# Mutating a minibinder against an Acidobacteriota helix-turn-helix protein

The starting design is a 93-residue helical minibinder that rests its third and fourth helices against a DNA binding HTH domain-containing protein from an Acidobacteriota bacterium. All structures and binding effects here are computed predictions, not experimental measurements.

Target: MRNRLEMIIAEMLEMGIRLPLARKDFEKAYLRLALEKNHGHRLATARSLGIHRNTLKNKLVKHRLSAISGNGKGRVRRAGEADSPRRKN

Starting binder: MKKISLKEARREAKYILKTAKTPSELARGFARLIKRAEGLPEEAERLFRKAYRYGYLLARIAENIGFDDGEEREQFEFTKKELLKELKKLEKQ

The two are predicted to dock like this:
């Protein structure tokens, strides 16, 4: 396993892939696959990754993964969740 | 498959590098060129394969994270310039 990852990294370095691009690519892929493994369930995904639910939420927004629906098992957005903003004054 | 001269291959490589707008276009262009360039000098084949590998790698990254981000496009344009420099050095060897 370590040898395969190092081979991928070595290719990225040989091809001149810059570190910010490589980090973005790796993190997005890791999160996407973790979500798929957990059928799009965010709390289960966060637990499996060893991170807090809010941390996962922020990373999913950052990587534009917050609207992902699993293949044939997508989450149906409930009507009540988006129909009114809350006011707290 | 029609045989292509080294002069023709270098001209086509230059065209691909100057006109490819996406990593996929770059990879496809060099894939076609490599097929037509069997038997060319080893240095030319290595450069064409390097350009293909780069285009393929970046196309896979772009499929994952997008290509319209300024950083991804900037890196693509920079690397095409570097490959063009390598191609020009090959013309004198």
């Amino acid at each position: 396993m370590r040898n395969r990852l190092e081979m991928i990294i070595a290719e990225m370095l040989e091809m001149g892939i810059r570190l910010p691009l490589a980090r973005k690519d790796f993190e997005k892929a890791y999160l996407r696959l973790a979500l798929e493994k957990n059928h799009g369930h965010r709390l289960a995904t966060a637990r499996s990754l060893g991170i807090h639910r809010n941390t996962l939420k922020n990373k999913l927004v950052k990587h534009r993964l917050s609207a992902i629906s699993g293949n044939g098992k997508g989450r149906v957005r409930r009507a009540g969740e988006a129909d009114s903003p809350r006011r707290k004054n | 498959m029609k045989k292509i001269s080294l002069k023709e291959a270098r001209r086509e490589a230059k065209y691909i590098l100057k006109t490819a707008k996406t990593p996929s276009e770059l990879a496809r262009g060099f894939a076609r060129l490599i097929k037509r360039a069997e038997g060319l000098p080893e240095e030319a084949e290595r450069l064409f394969r390097k350009a293909y590998r780069y285009g393929y790698l970046l196309a896979r990254i772009a499929e994952n994270i997008g290509f319209d981000d300024g950083e991804e496009r900037e890196q693509f344009e920079f690397t095409k310039k570097e490959l063009l420099k390598e191609l020009k050095k090959l013309e004198k060897q």

On binder helix 3, Y54, L57, I61 and I65 cover a largely nonpolar strip that includes target M12, M15, I17 and L21. Around it, binder R53 pairs with target E11 and E14, and binder N64 hydrogen-bonds to target D25 and K28. Binder D69 and E72 pair with target K24, while binder Q75 hydrogen-bonds to the loop backbone at target G16 and R18.

Mutations are always in the binder. Each variant is made from, and compared with, the incumbent, meaning the best design so far.

## S5→D, R49→N, Q75→N

This variant ranks far lower, with no reliable binding mode. Only Q75, on helix 4, had steady target contacts. Asparagine is one carbon shorter and may reach the target loop less easily, though the other mutations could also matter.

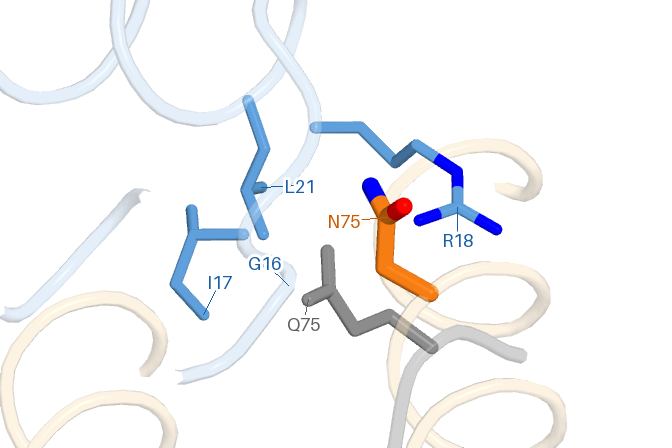
Q75→N near target G16, I17 and R18, with the old side chain gray, the new one orange and target residues blue. Each close-up shows one of several predicted models, with close polar atoms joined by dashes; some don't hold up in repeat predictions, and the text doesn't count them.

## S24→E, N64→D, I65→S

The design ranks much lower and cannot be placed confidently. Aspartate at 64 would face the like-charged target D25, and serine gives up I65's packing against target L21, K24, D25 and K28. Binder S24 had no steady contact.

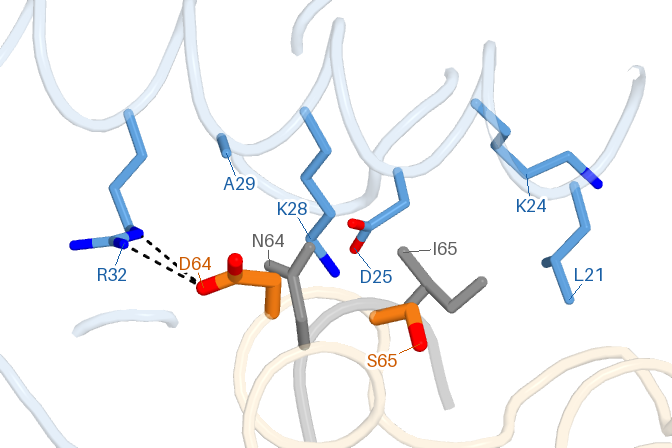
N64→D and I65→S beside target K24, D25 and K28.

## L58→M, I61→Y, N64→L

These rank far below the incumbent, leaving the pose uncertain. Tyrosine may crowd the space I61 filled against target I17, L21 and D25, and leucine cannot make N64's side-chain hydrogen bonds. L58 only grazed the target.

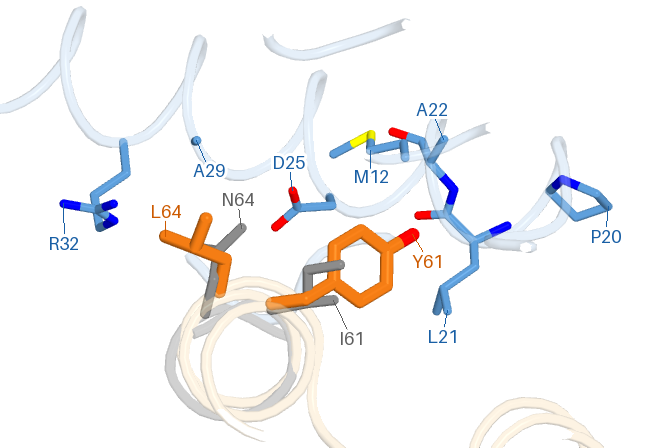
I61→Y and N64→L, overlaid on the earlier pose, near target L21 and D25.

## I65→E, E71→D, E72→D, E74→M

The result ranks far lower, without a dependable pose. Glutamate at 65 replaces nonpolar packing with a charge near target D25, a plausible cost. The acid at 72, which paired with target K24, also shortens; E71 and E74 were peripheral.

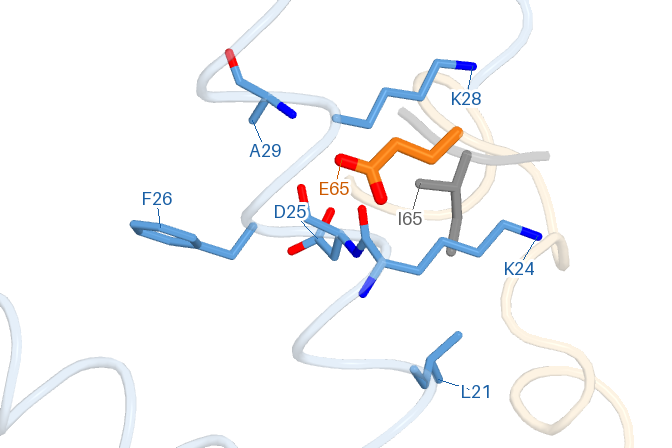
I65→E, overlaid on the earlier pose, near target K24, D25 and K28.

## I61→N, N64→S, I65→L, E74→D

This set ranks much lower, and no clear complex emerges. Asparagine puts a polar group against target I17 and L21, serine may fall short of target D25, and leucine reshapes the packing at 65. Their effects cannot be separated.

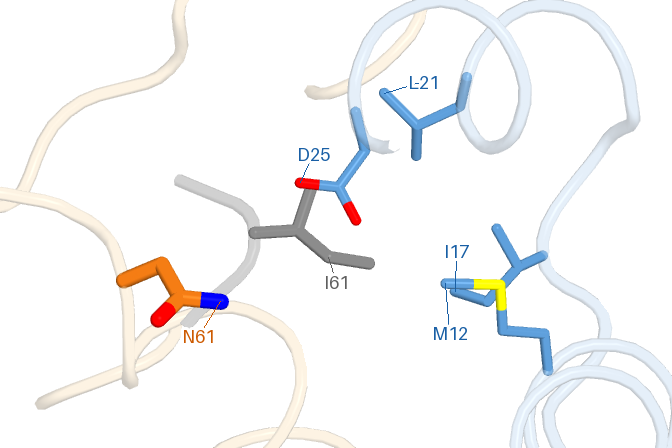
I61→N, overlaid on the earlier pose, near target I17, L21 and D25.

## D69→P, E72→Q, E74→I, F78→Y

The variant ranks far lower, its placement unresolved. It removes both acids paired with target K24, and proline may constrain the binder loop at 69. E74 and F78 had only brushed target R18.

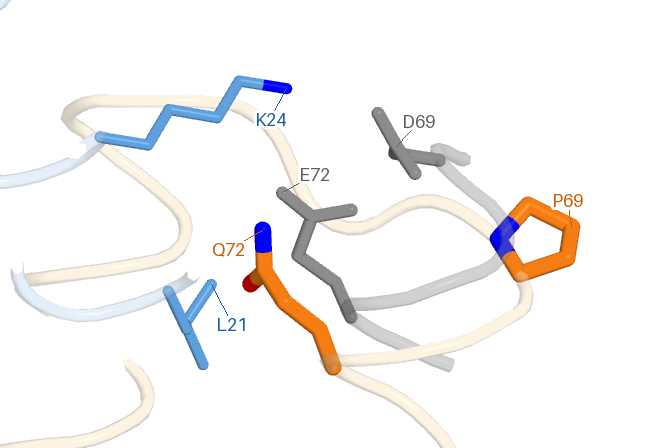
D69→P and E72→Q near target L21 and K24.

## Y54→V, I65→V, F78→Y, L90→V

This combination ranks higher and becomes the incumbent. V54 still packs on target M15. V65, branched like isoleucine but smaller, keeps target K24, D25 and K28 while releasing L21. Y78 now lies against target R18, as aromatic rings often do with arginine, and V90 makes no steady contact.

Binder K50 also picks up target M15, and L58 replaces I61 on target I17. No single mutation can be credited, and all four carry forward.

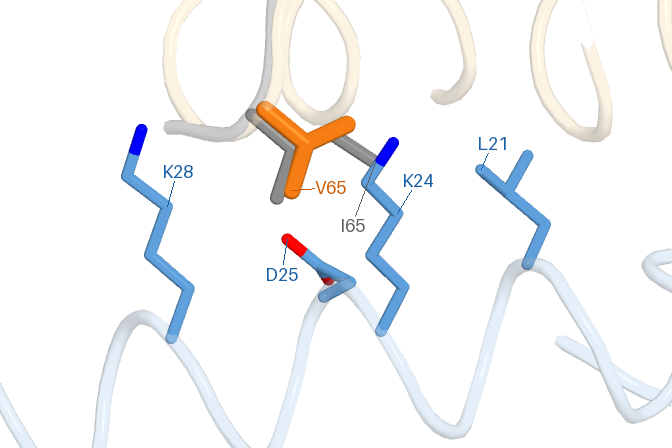
I65→V beside target L21, K24, D25 and K28.

## R28→D, Q75→N, K81→E, K92→A

Here the design ranks lower. N75 keeps both backbone hydrogen bonds but shifts its packing from target I17 to R18, and the other mutated sites make no steady contact. Binder R53 loses its salt bridge to target E14, while binder I61, Y78 and T79 gain packing. These mixed changes leave the cause unclear.

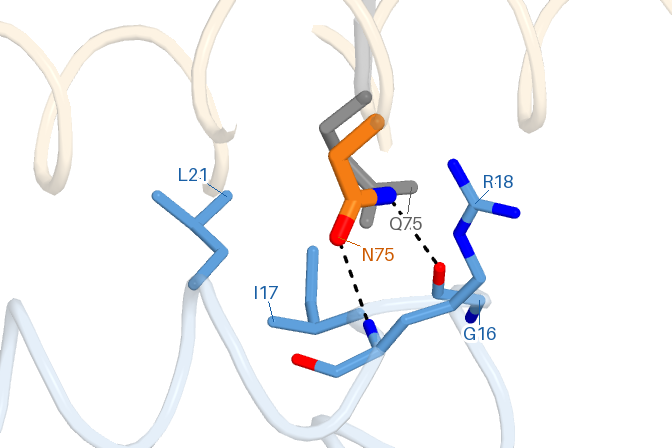
Q75→N beside target G16, I17, R18 and L21.

## N64→V, D68→T, E72→K

These rank far lower and yield no trustworthy pose. Valine cannot supply the side-chain hydrogen bonding to target D25, and lysine at 72 turns attraction to target K24 into likely repulsion. D68 had no steady contact.

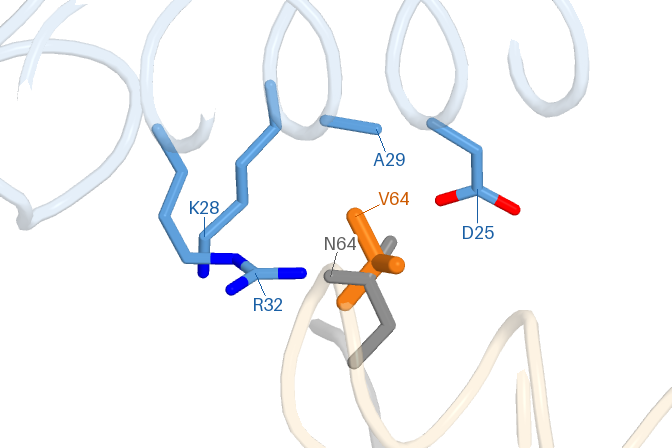
N64→V near target D25 and K28.

## V54→F, G70→P, E72→V

The variant ranks higher, and all three mutations pass into the new incumbent. F54 offers target M15 an aromatic face, a common partner for methionine. V72 trades the salt bridge to target K24 for packing on target L21, while binder D69 and E71 pair with that lysine. P70 has no steady contact but may stabilize the start of helix 4.

Binder L57 gains target E11, I61 takes target I17 back from L58, and V65 loses target K28. Improved nonpolar packing is one possible explanation.

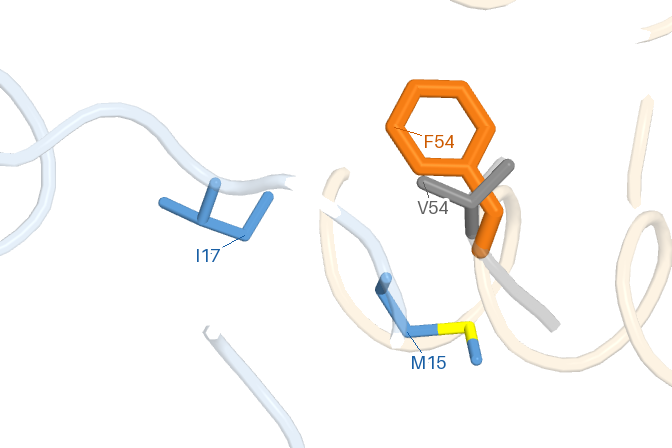
V54→F beside target M15 and I17.

## R53→A, F54→A, Q75→E

This trio ranks lower. Both alanines still touch target M15, but with less surface to offer, and the salt bridges to target E11 and E14 disappear. E75 gains a salt bridge to target R18 yet loses the hydrogen bond to target G16, whose backbone carbonyl would need a donor. The new pairing apparently does not offset the losses.

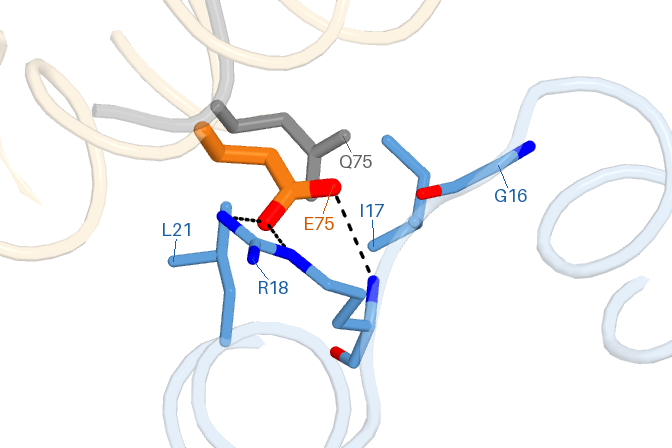
Q75→E beside target G16, I17 and R18.

## V65→S, E74→D, Q75→N, V90→L

The design ranks far lower, with no convincing pose. Serine makes the contact with target K24 and D25 smaller and polar. E74, which pairs with target R18 in the incumbent, shortens along with Q75, possibly loosening the hold on the target loop.

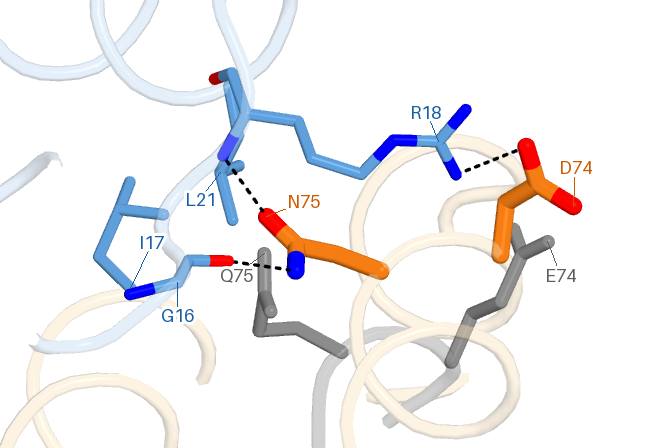
E74→D and Q75→N near target G16 and R18.

## K35→A, V72→L, Q75→N, K92→A

These four rank much lower. L72 still packs on target L21, but N75 loses the hydrogen bond to target R18 and the packing on I17. Binder K50 leaves target M15, and neither alanine makes steady contact. These modest changes do not fully explain so large a drop.

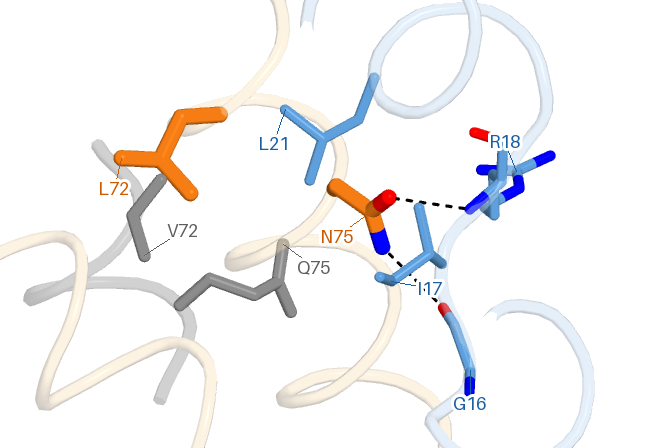
V72→L and Q75→N near target R18 and L21, with the old binder overlaid on the new pose.

## R53→I, V65→Y, D69→S, E71→I

This variant ranks far lower and has no well-defined placement. It strips the salt bridges to target E11, E14 and K24 together, and tyrosine may be too bulky for V65's place against target K24 and D25.

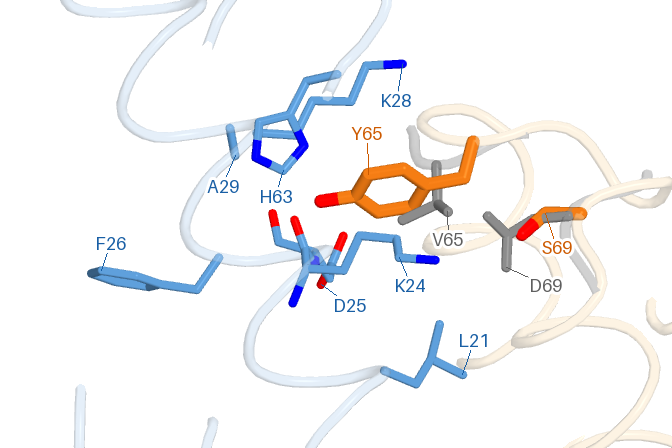
V65→Y and D69→S, overlaid on the earlier pose, near target K24 and D25.

## L57→M, L58→G, V65→S, T79→A

The set ranks much lower, again without a reliable complex. Flexible methionine may fit less well than L57 did among target E11, M12, M15 and I17. Glycine could destabilize helix 3, and serine reduces nonpolar surface at 65. T79 was marginal to the interface.

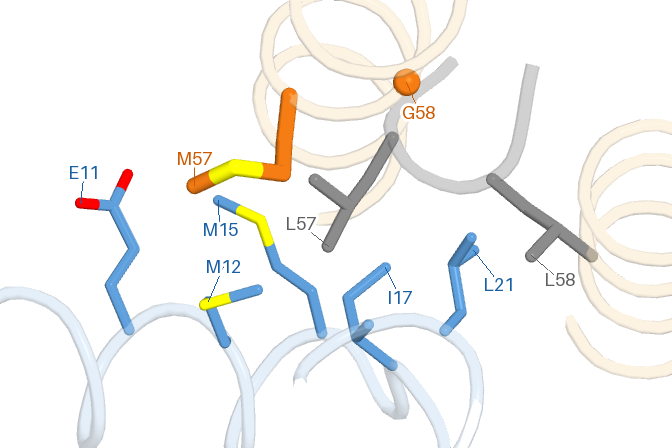
L57→M and L58→G near target M12, M15 and I17.

## K35→A, V72→L, Q75→N

With K92 retained this time, the design still ranks far lower, so the earlier drop does not require K92→A. L72 keeps target L21 and N75 makes both loop hydrogen bonds, but the pose shifts. Binder T22 and S24 now hydrogen-bond to target E11, while K50 and F54 leave target M15 and R53 loses target E14. Keeping local contacts evidently does not guarantee the overall fit.

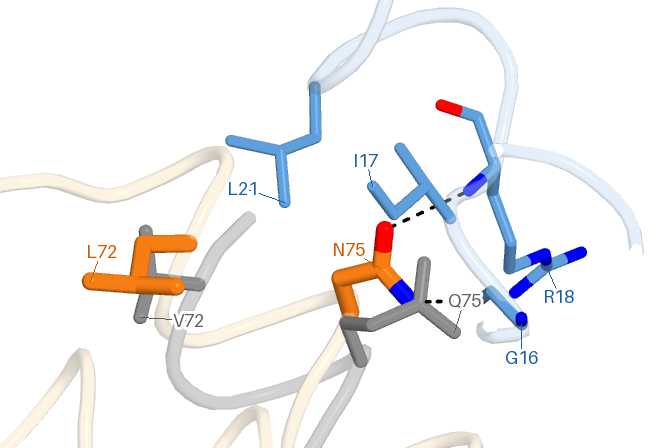
V72→L and Q75→N beside target G16, R18 and L21.

## R53→H, N64→W, E74→Y

The outcome ranks far lower. H53 hydrogen-bonds to target E11 but forms neither salt bridge. W64 packs on target A29 and R32 and keeps the backbone bond to K28, yet loses both bonds to D25. Y74 packs on target R18 instead of pairing with it, binder Y78 loses that contact, and binder E71 loses its salt bridge to target K24. The added bulk seems a poor substitute for these polar interactions.

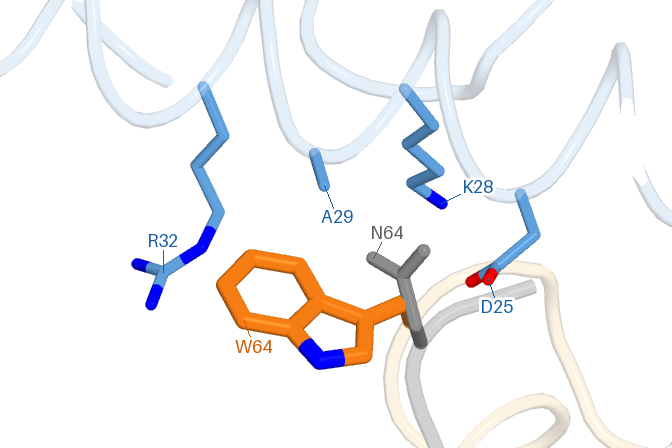
N64→W beside target D25, K28, A29 and R32.

## What this target wants from a binder

The best design carries Y54→F, I65→V, G70→P, E72→V, F78→Y and L90→V. It ranks far higher than the start, with a confidently predicted interface.

Final binder: MKKISLKEARREAKYILKTAKTPSELARGFARLIKRAEGLPEEAERLFRKAYRFGYLLARIAENVGFDDPEVREQFEYTKKELLKELKKVEKQ

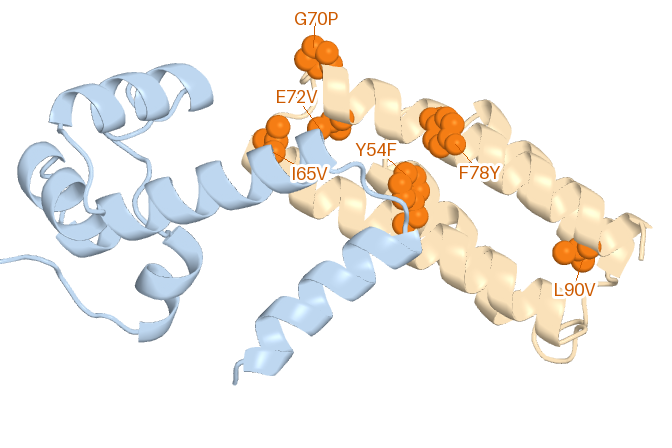
The final complex, target pale blue and binder pale orange, with side chains that differ from the start as orange spheres.

Since mutations came in groups, preferences at individual positions are inferences. The predictions favor nonpolar binder residues over target M12, M15, I17 and L21: F54, L57, I61 and V72. Position 65 seems to suit valine or isoleucine, as every variant introducing serine, glutamate, leucine or tyrosine there ranks far lower.

Around that core, they favor R53 for target E11 and E14, N64 for target D25, and Q75 for the backbone of target G16 and R18. Every variant replacing one of these three ranks lower. Binder D69 and E71 supply acids for target K24, while E74 and Y78 engage target R18.

The predictions argue against acids facing target D25, bulky rings at 61, 64 or 65, and shortening Q75. They also disfavor removing several salt bridges at once, although the one from position 72 can give way to nonpolar packing.